# Shaping an antibody against a nucleotidyl transferase domain

The target is a polymerase nucleotidyl transferase domain-containing protein from unclassified Betaproteobacteria. The site lies mainly on two helical stretches and the loop after the second. The binder is an antibody Fv.

Target sequence: MRAQVLAQKPLLRAVAARHGVRSLALFGSAARGEARAASDLDFLVELEEGRSLVDLVGVKQDLEALFGRPVDAFTRASLRPEVRAAARADLVRII

Starting design: VH: QVQLVQSGAEVKKPGASVKVSCKASGYTFTDYAISWVRQAPGQGLEWMGVILSSGLAFYAQKLQGRVTMTTDTSTSTAYMELRSLRSDDTAVYYCARSEWGGFDVWGQGTTVTVSS VL: DIQMTQSPSSLSASVGDRVTITCRASEDIDNGVSWYQQKPGKAPKLLIYAADNLHTGVPSRFSGSGSGTDFTLTISSLQPEDFATYYCQQIGVPLTFGQGTKLEIK

A model of the two together, with the target as the first chain:
């Protein structure tokens, strides 16, 4: 799953450019290599200044269409503290 | 039942354009990307590009500037338009649903013949 | 762009034979390979994804293996319906296919 996500980097850059994404990283079970076919993909998104939650929803929707599976898109502020700490340990930076 | 049904065969002159449709059924159209792949007579498969239901598209570099891919989410239909046709654009054109791991559902193909 | 080189371009085999088709990527693609079967006048059908995962409904005589740059598709006991052209594909954007391997009846 991790390698399959990284193989889409040119298209992920296009999604990021469309929605004003400064950085994009994979975390969770897919980043750890533990994801199975039904697993959700978890992305940590840093938006450019002046962007809003509308842009985050757009990122989620584009990534779901791109990968054909459920995607959760979070900002650092939207993660619970325990999730934020765990994500830091397994973060795979894409952009 | 997941299905992609394409528009019918086309015969065109060099310099014309063609627009092929690909209607999806049996799944939530907006959850998947659609790729377009073509195959010239007796040749292998050539990826042309991919379109997300949001309208974001990425095209093969060889075709950049001549191809446009669009979607209509209200009819669950993807479109591919190829402009400035040449004889070497003669091929069968397929749409395919992308799922990571491959193209799991394909349309039946649309034959486009470009001849003078 | 990543080139995919298939070998052989064609082969002849008999029903019951074990057949192996190989595909080499121009750079390391981990397990990012899919395999397709195509019969004349028909769209390709997905056989294998992520190098070694059998797609739903594909007979178990088909298997895939490999990682990195070298990948194989194996048919353990060839059946009459298996005579077709086979393609490998790397899944990164821009997507590329191998040139195909035509499997013919001997």

All structures and effects on binding described here come from a prediction model, not from laboratory experiments. Numbering is sequential along each chain. H: and L: mark the antibody's heavy and light chains, and unprefixed residues belong to the target.

At the start, the light chain meets the first helix from A3 to L11. CDR-H2 spans both helices, reaching L11, R18 and L66, while H:W100 rests against F67. Each variant is compared with the reference, meaning the best design so far.

## CDR-H3 and the light-chain loops

What happens when H:W100R is combined with L:V93P? The variant is far inferior by the score, and the model cannot place it with confidence. H:W100 lay against F67, while L:V93 touched P10 and L11 and shared a backbone hydrogen bond with A7. Arginine brings charge to a greasy contact and proline lacks a backbone NH, so either could be responsible.

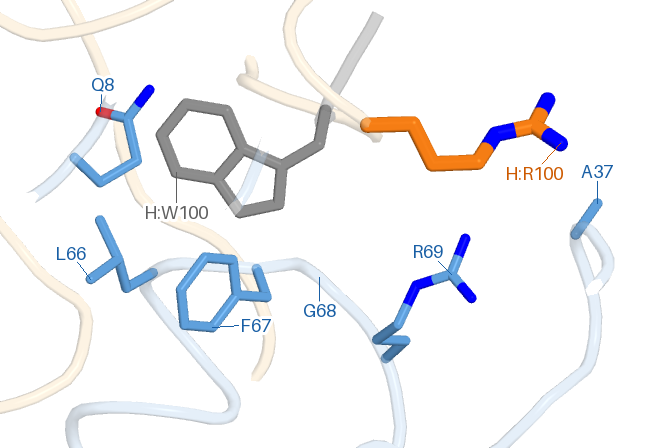
H:W100R, overlaid on the reference pose near F67 and R69, with the old side chain gray, the new one orange and target residues blue. Only one of the repeated predictions is pictured each time, with dashes for its possible hydrogen bonds; some don't hold up in repeat predictions, and the text doesn't count them.

How do H:W100D and H:G101D fare together? By the score they are far inferior, again with no reliable binding geometry. The aromatic contact with F67 is traded for a short acid, and a second acid replaces a glycine that had no stable contact. Burying charge or restricting the loop could each be costly.

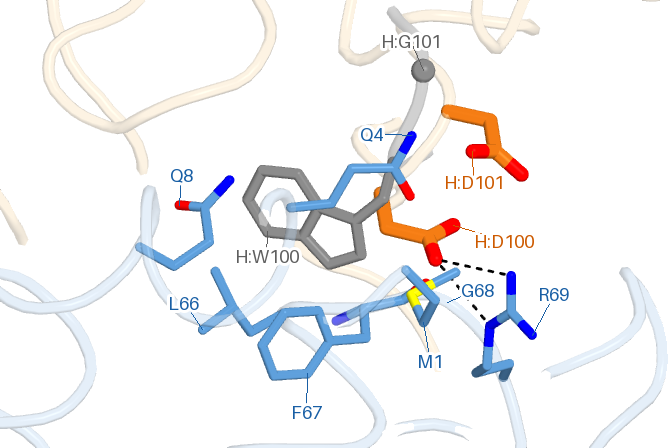
H:W100D and H:G101D near Q4, F67 and R69.

What do L:A50F and L:G92S do? The score rates the pair inferior. L:F50 leans on Q4, which alanine only grazed, and L:S92 settles against A7, where glycine brushed A7 and Q8. The closer contacts do not explain the decline.

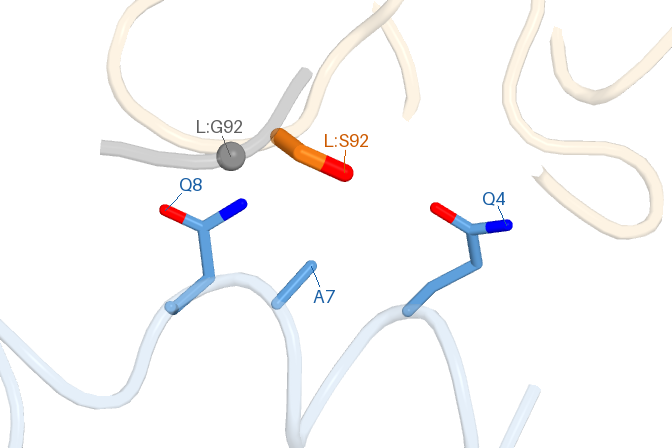
L:G92S beside Q4, A7 and Q8.

What about L:N31L alone? It proves far inferior by the score, leaving the placement on the target uncertain. L:N31 has no consistent target contact in the reference, so contacts offer no explanation. Its polar amide may support the shape of CDR-L1 in a way leucine cannot.

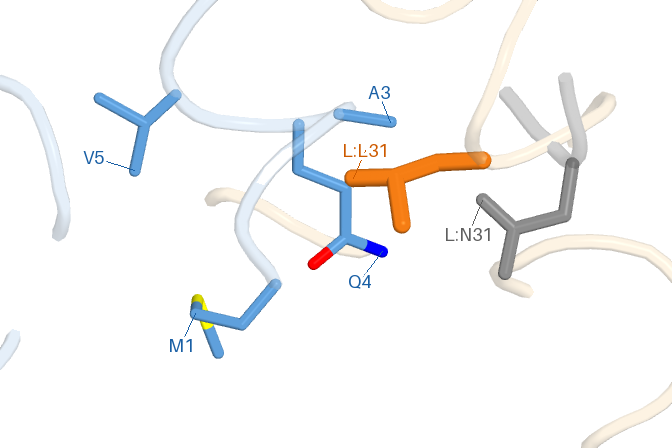
L:N31L, overlaid on the reference pose near A3 and Q4.

How does H:W100L with L:G32A compare? This variant is superior by the score and becomes the reference. Where tryptophan touched only F67, leucine nestles among M1, Q4, F67 and R69, and its backbone hydrogen-bonds to that of F67. L:A32 skims A3, Q4 and A7, where glycine had no stable contact. A compact hydrophobic side chain may let CDR-H3 seat more closely, though the mutations share the credit.

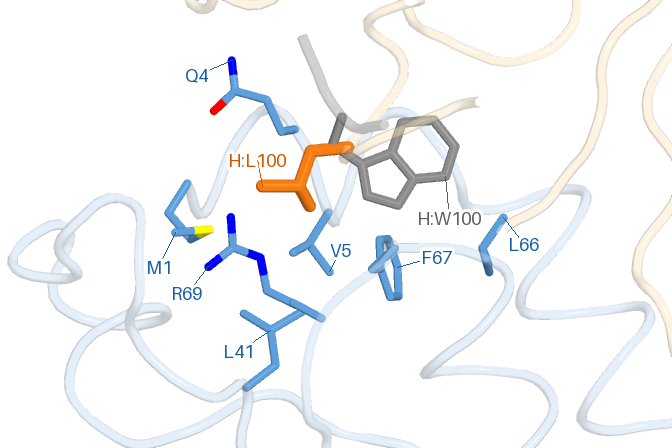
H:W100L among M1, Q4, F67 and R69.

Where do H:D31S and L:I91V lead? They give a design superior by the score, and both are kept. H:S31 grazes E64, A65 and G68 just as aspartate did, but removing an acid near E64 may ease repulsion. L:V91 retains the backbone hydrogen bond to Q8 while giving up isoleucine's packing on Q4 and A7. The contacts alone do not account for the gain.

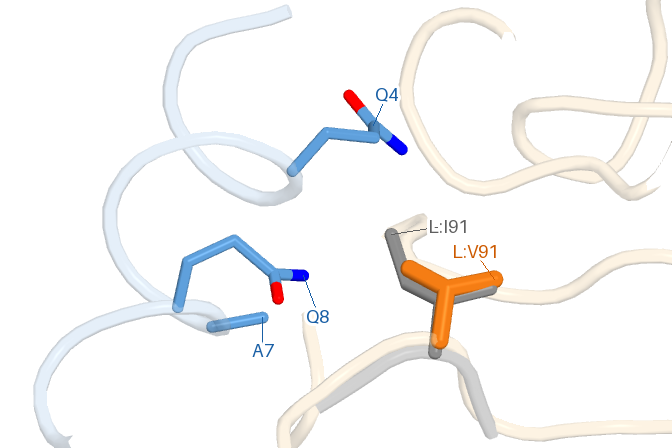
L:I91V beside Q4, A7 and Q8.

What follows from H:L100R and L:G92F? The result is far inferior by the score. Arginine keeps the backbone bond with F67 but loses all of leucine's packing. L:F92 presses on Q4 and A7, where glycine made scant contact. The antibody shifts, breaking the H:V50 contact with L11, an H:S54 hydrogen bond to R18 and a backbone bond that L:N31 now makes to Q4 in the reference. Charge near R69 or bulk against the helix could be the cause.

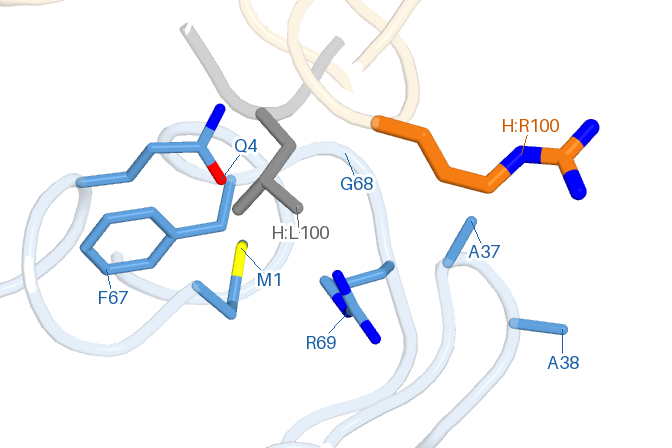
H:L100R near Q4, F67 and R69.

## Around CDR-H2 and the CDR3 loops

What changes with H:G55A and H:L100M? The score is about level, so the reference stands. H:A55 only brushes R18, as glycine did. Methionine reproduces leucine's contacts and reaches L41, while H:E99 gains contact with G68. This hollow seems to accept either aliphatic side chain.

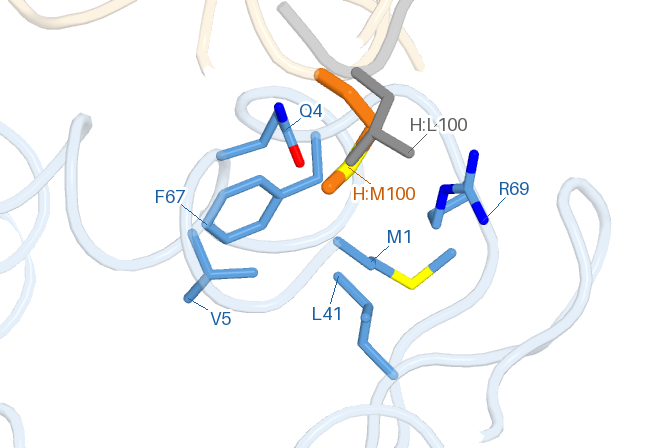
H:L100M among M1, Q4, L41, F67 and R69.

What is the effect of L:L95P? By the score it is superior, and it joins the reference. Neither leucine nor proline holds a contact with the target, but L:V91 now packs against Q4 and L:V93 against Q8. Proline restricts the backbone, so it may hold CDR-L3 in a shape that suits the helix.

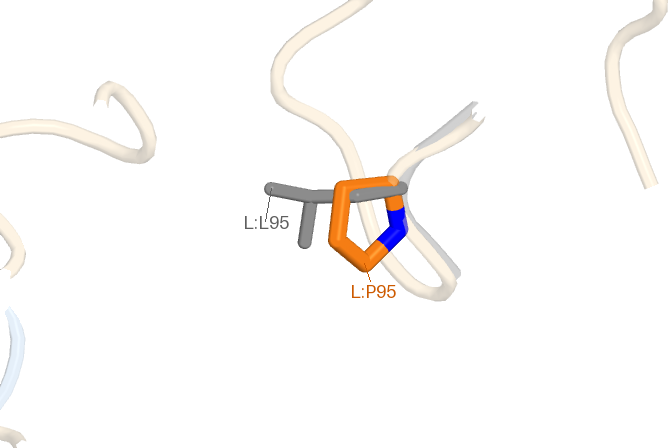
L:L95P, with no target residue close enough to be drawn.

How does H:F58Y perform? It is roughly equivalent by the score and is not adopted. Both rings lie against P10 and L11, and H:E99 picks up contact with G68. The added hydroxyl finds no hydrogen-bond partner on the target, suggesting that the ring does the work.

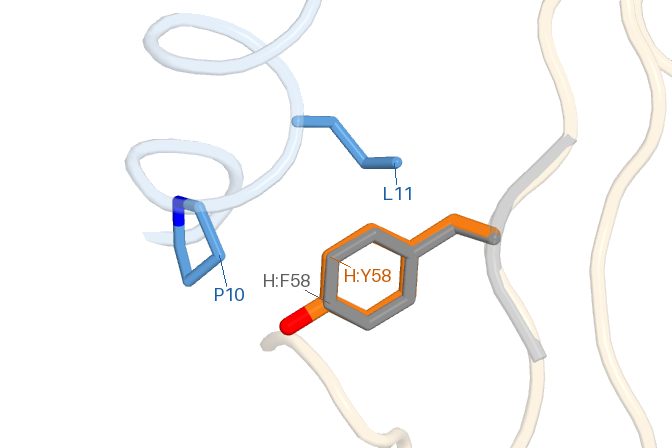
H:F58Y beside P10 and L11.

What comes of H:A57E with H:S98K? The pair is superior by the score and is carried forward. Position H:57 has no stable target contact either way. Serine at H:98 only grazed G68, whereas lysine hydrogen-bonds to Q8 and the backbone of L66, linking the two helices. Packing also appears between H:L52 and L66, H:L100 and V5, and L:A32 and A3, although a salt bridge from H:E99 to R69 is lost. The lysine's reach is the likelier cause, but it is not tested alone.

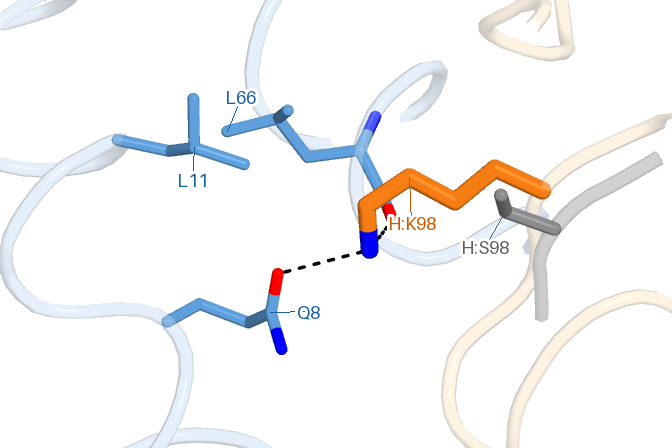
H:S98K near Q8, L11 and L66.

What if H:L100W and L:A32G restore those two starting residues? The score finds this inferior. Tryptophan keeps leucine's contacts, adds R69 and hydrogen-bonds to Q4, while glycine loses the contact with A3. However, H:K98 loses its bonds to Q8 and L66, and L:N31 its backbone bond to Q4. The large ring or the missing methyl may unsettle these neighbours, so one residue's rich contacts can mislead.

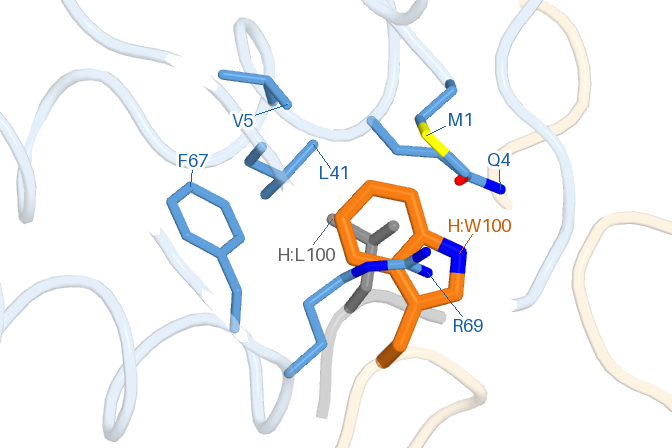
H:L100W among M1, Q4, V5, F67 and R69.

How do H:G55S and L:V91I compare? They are on a par with the reference by the score, and neither is kept. Serine still only skims R18, and isoleucine matches valine's packing on Q4 and backbone bond to Q8. The H:L100 contact with V5, the L:A32 contact with A3 and the L:V93 backbone bond with A7 disappear at little apparent net cost.

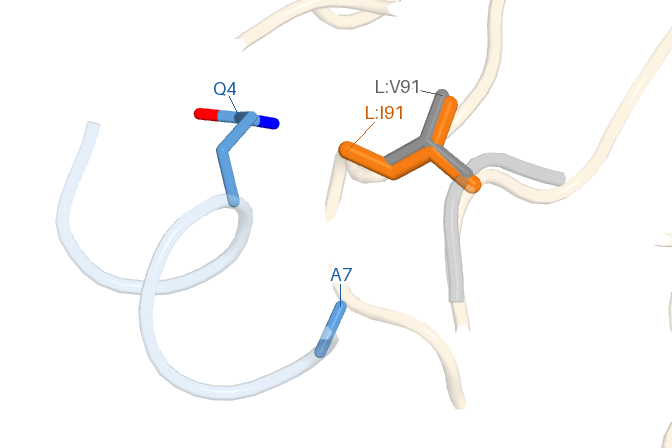
L:V91I beside Q4 and A7.

## CDR-H1 and the neighbouring loops

What results from H:Y32R and H:L100M? The score hardly moves, and the reference stays. Arginine lies against G68 as tyrosine did, so that contact seems not to need a ring. Methionine keeps M1, Q4 and F67, including the backbone bond, and trades V5 for L41 and R69. L:A32 loses touch with A3.

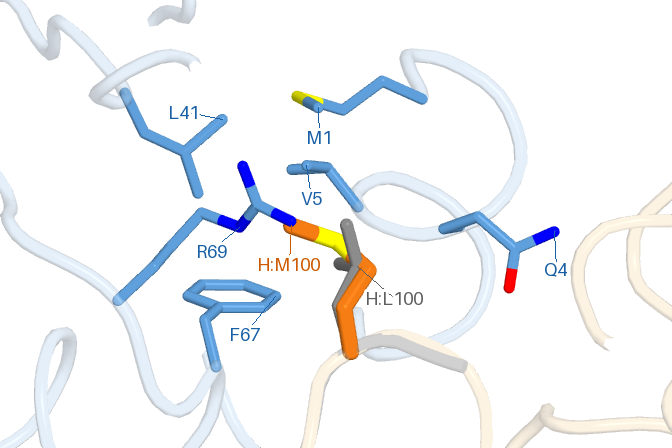
H:L100M near M1, Q4, L41, F67 and R69.

What happens with H:A33F and L:Y49M? This design is far inferior by the score. Phenylalanine contacts L11, A65 and L66 but forfeits alanine's backbone hydrogen bond with A65. H:L52 and H:K98 both lose hold of L66, and H:S54 loses its bond to D62. The ring probably crowds an occupied space. The framework mutation removes only a glancing contact with A37, though it may also contribute.

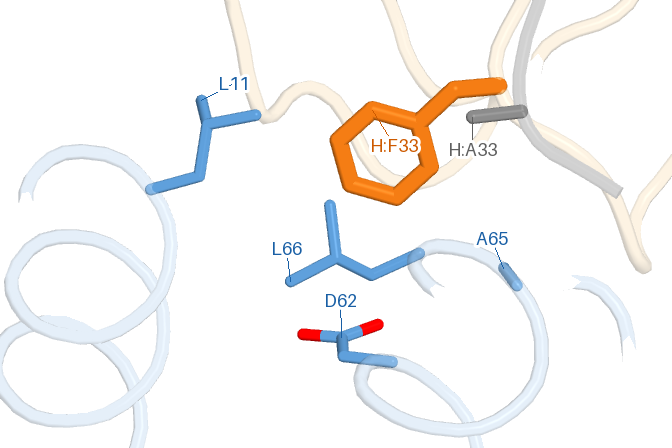
H:A33F near L11, D62, A65 and L66.

How does H:L100Q fare alongside L:A32I? By the score the combination is inferior. Glutamine keeps the F67 backbone bond and hydrogen-bonds to Q4 and R69, but now packs only against R69. L:I32 touches Q4 as well as A3, while L:N31 loses its bonds to Q4 and H:K98 its bond to L66. Polar contacts may be poor compensation for hydrophobic packing, or isoleucine may be too large.

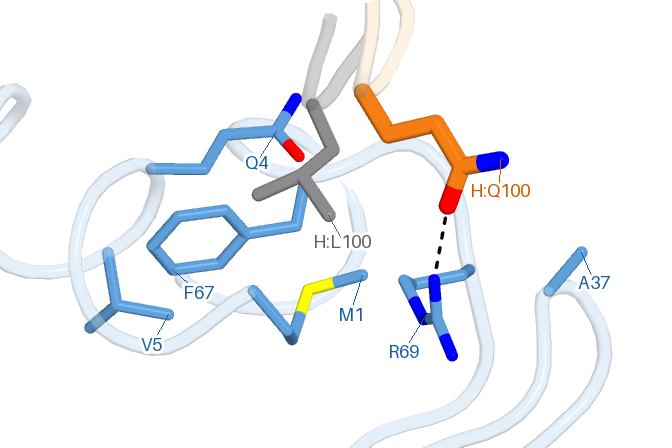
H:L100Q near M1, Q4, F67 and R69.

What does H:G55N do by itself? It comes out about even by the score and is left out. Asparagine, like glycine, only grazes R18. Together with the alanine and serine variants, this suggests a tolerant position at the rim.

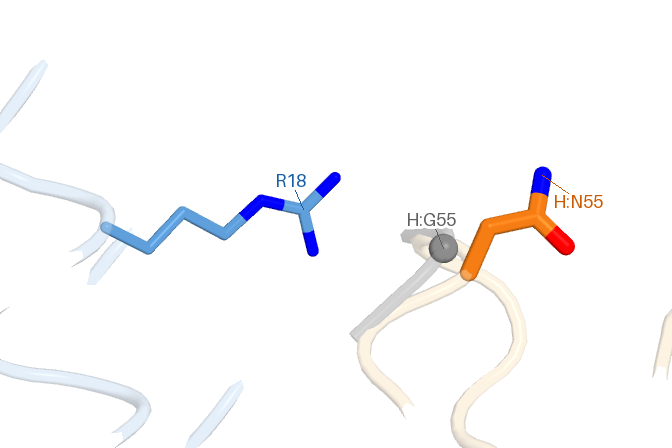
H:G55N beside R18.

## What the target wants

The best design carries H:D31S, H:A57E, H:S98K, H:W100L, L:G32A, L:I91V and L:L95P. It is far superior to the start by the score, and its interface is predicted with confidence.

Final design: VH: QVQLVQSGAEVKKPGASVKVSCKASGYTFTSYAISWVRQAPGQGLEWMGVILSSGLEFYAQKLQGRVTMTTDTSTSTAYMELRSLRSDDTAVYYCARKELGGFDVWGQGTTVTVSS VL: DIQMTQSPSSLSASVGDRVTITCRASEDIDNAVSWYQQKPGKAPKLLIYAADNLHTGVPSRFSGSGSGTDFTLTISSLQPEDFATYYCQQVGVPPTFGQGTKLEIK

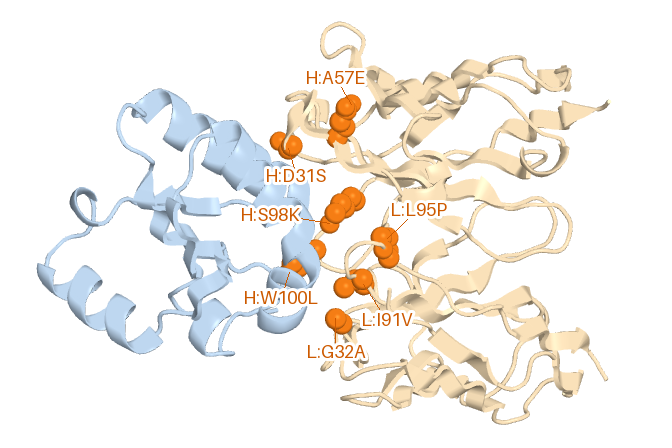
The whole final complex, with the target pale blue, the binder pale orange and side chains that differ from the start as orange spheres.

The predictions favor a medium-sized aliphatic residue, leucine or methionine, at H:100, among M1, Q4 and F67 and with its backbone bonded to F67. They also favor lysine at H:98, reaching Q8 and the backbone of L66, and a small H:A33 bonded to A65. These preferences rest on paired mutations, so individual credit is uncertain.

CDR-H2 supplies a broad hydrophobic face through H:V50, H:L52, H:L56 and a phenylalanine or tyrosine at H:58, with H:S54 bonding to R18 and D62. Only the ring among these is varied. Nearby, H:55 tolerates several small residues.

Along the first helix, the model favors L:N31, which ends up hydrogen-bonded to Q4, alanine at L:32 beside A3, and valine or isoleucine at L:91. L:V93 covers Q8, P10 and L11, and proline at L:95 appears to support that loop indirectly.

The predictions argue against leucine at L:31 and, less separably, against charged, polar or very large residues at H:100, bulk at H:33, proline at L:93 and replacing glycine at L:92. A new contact helps little when it costs the hydrogen bonds around it.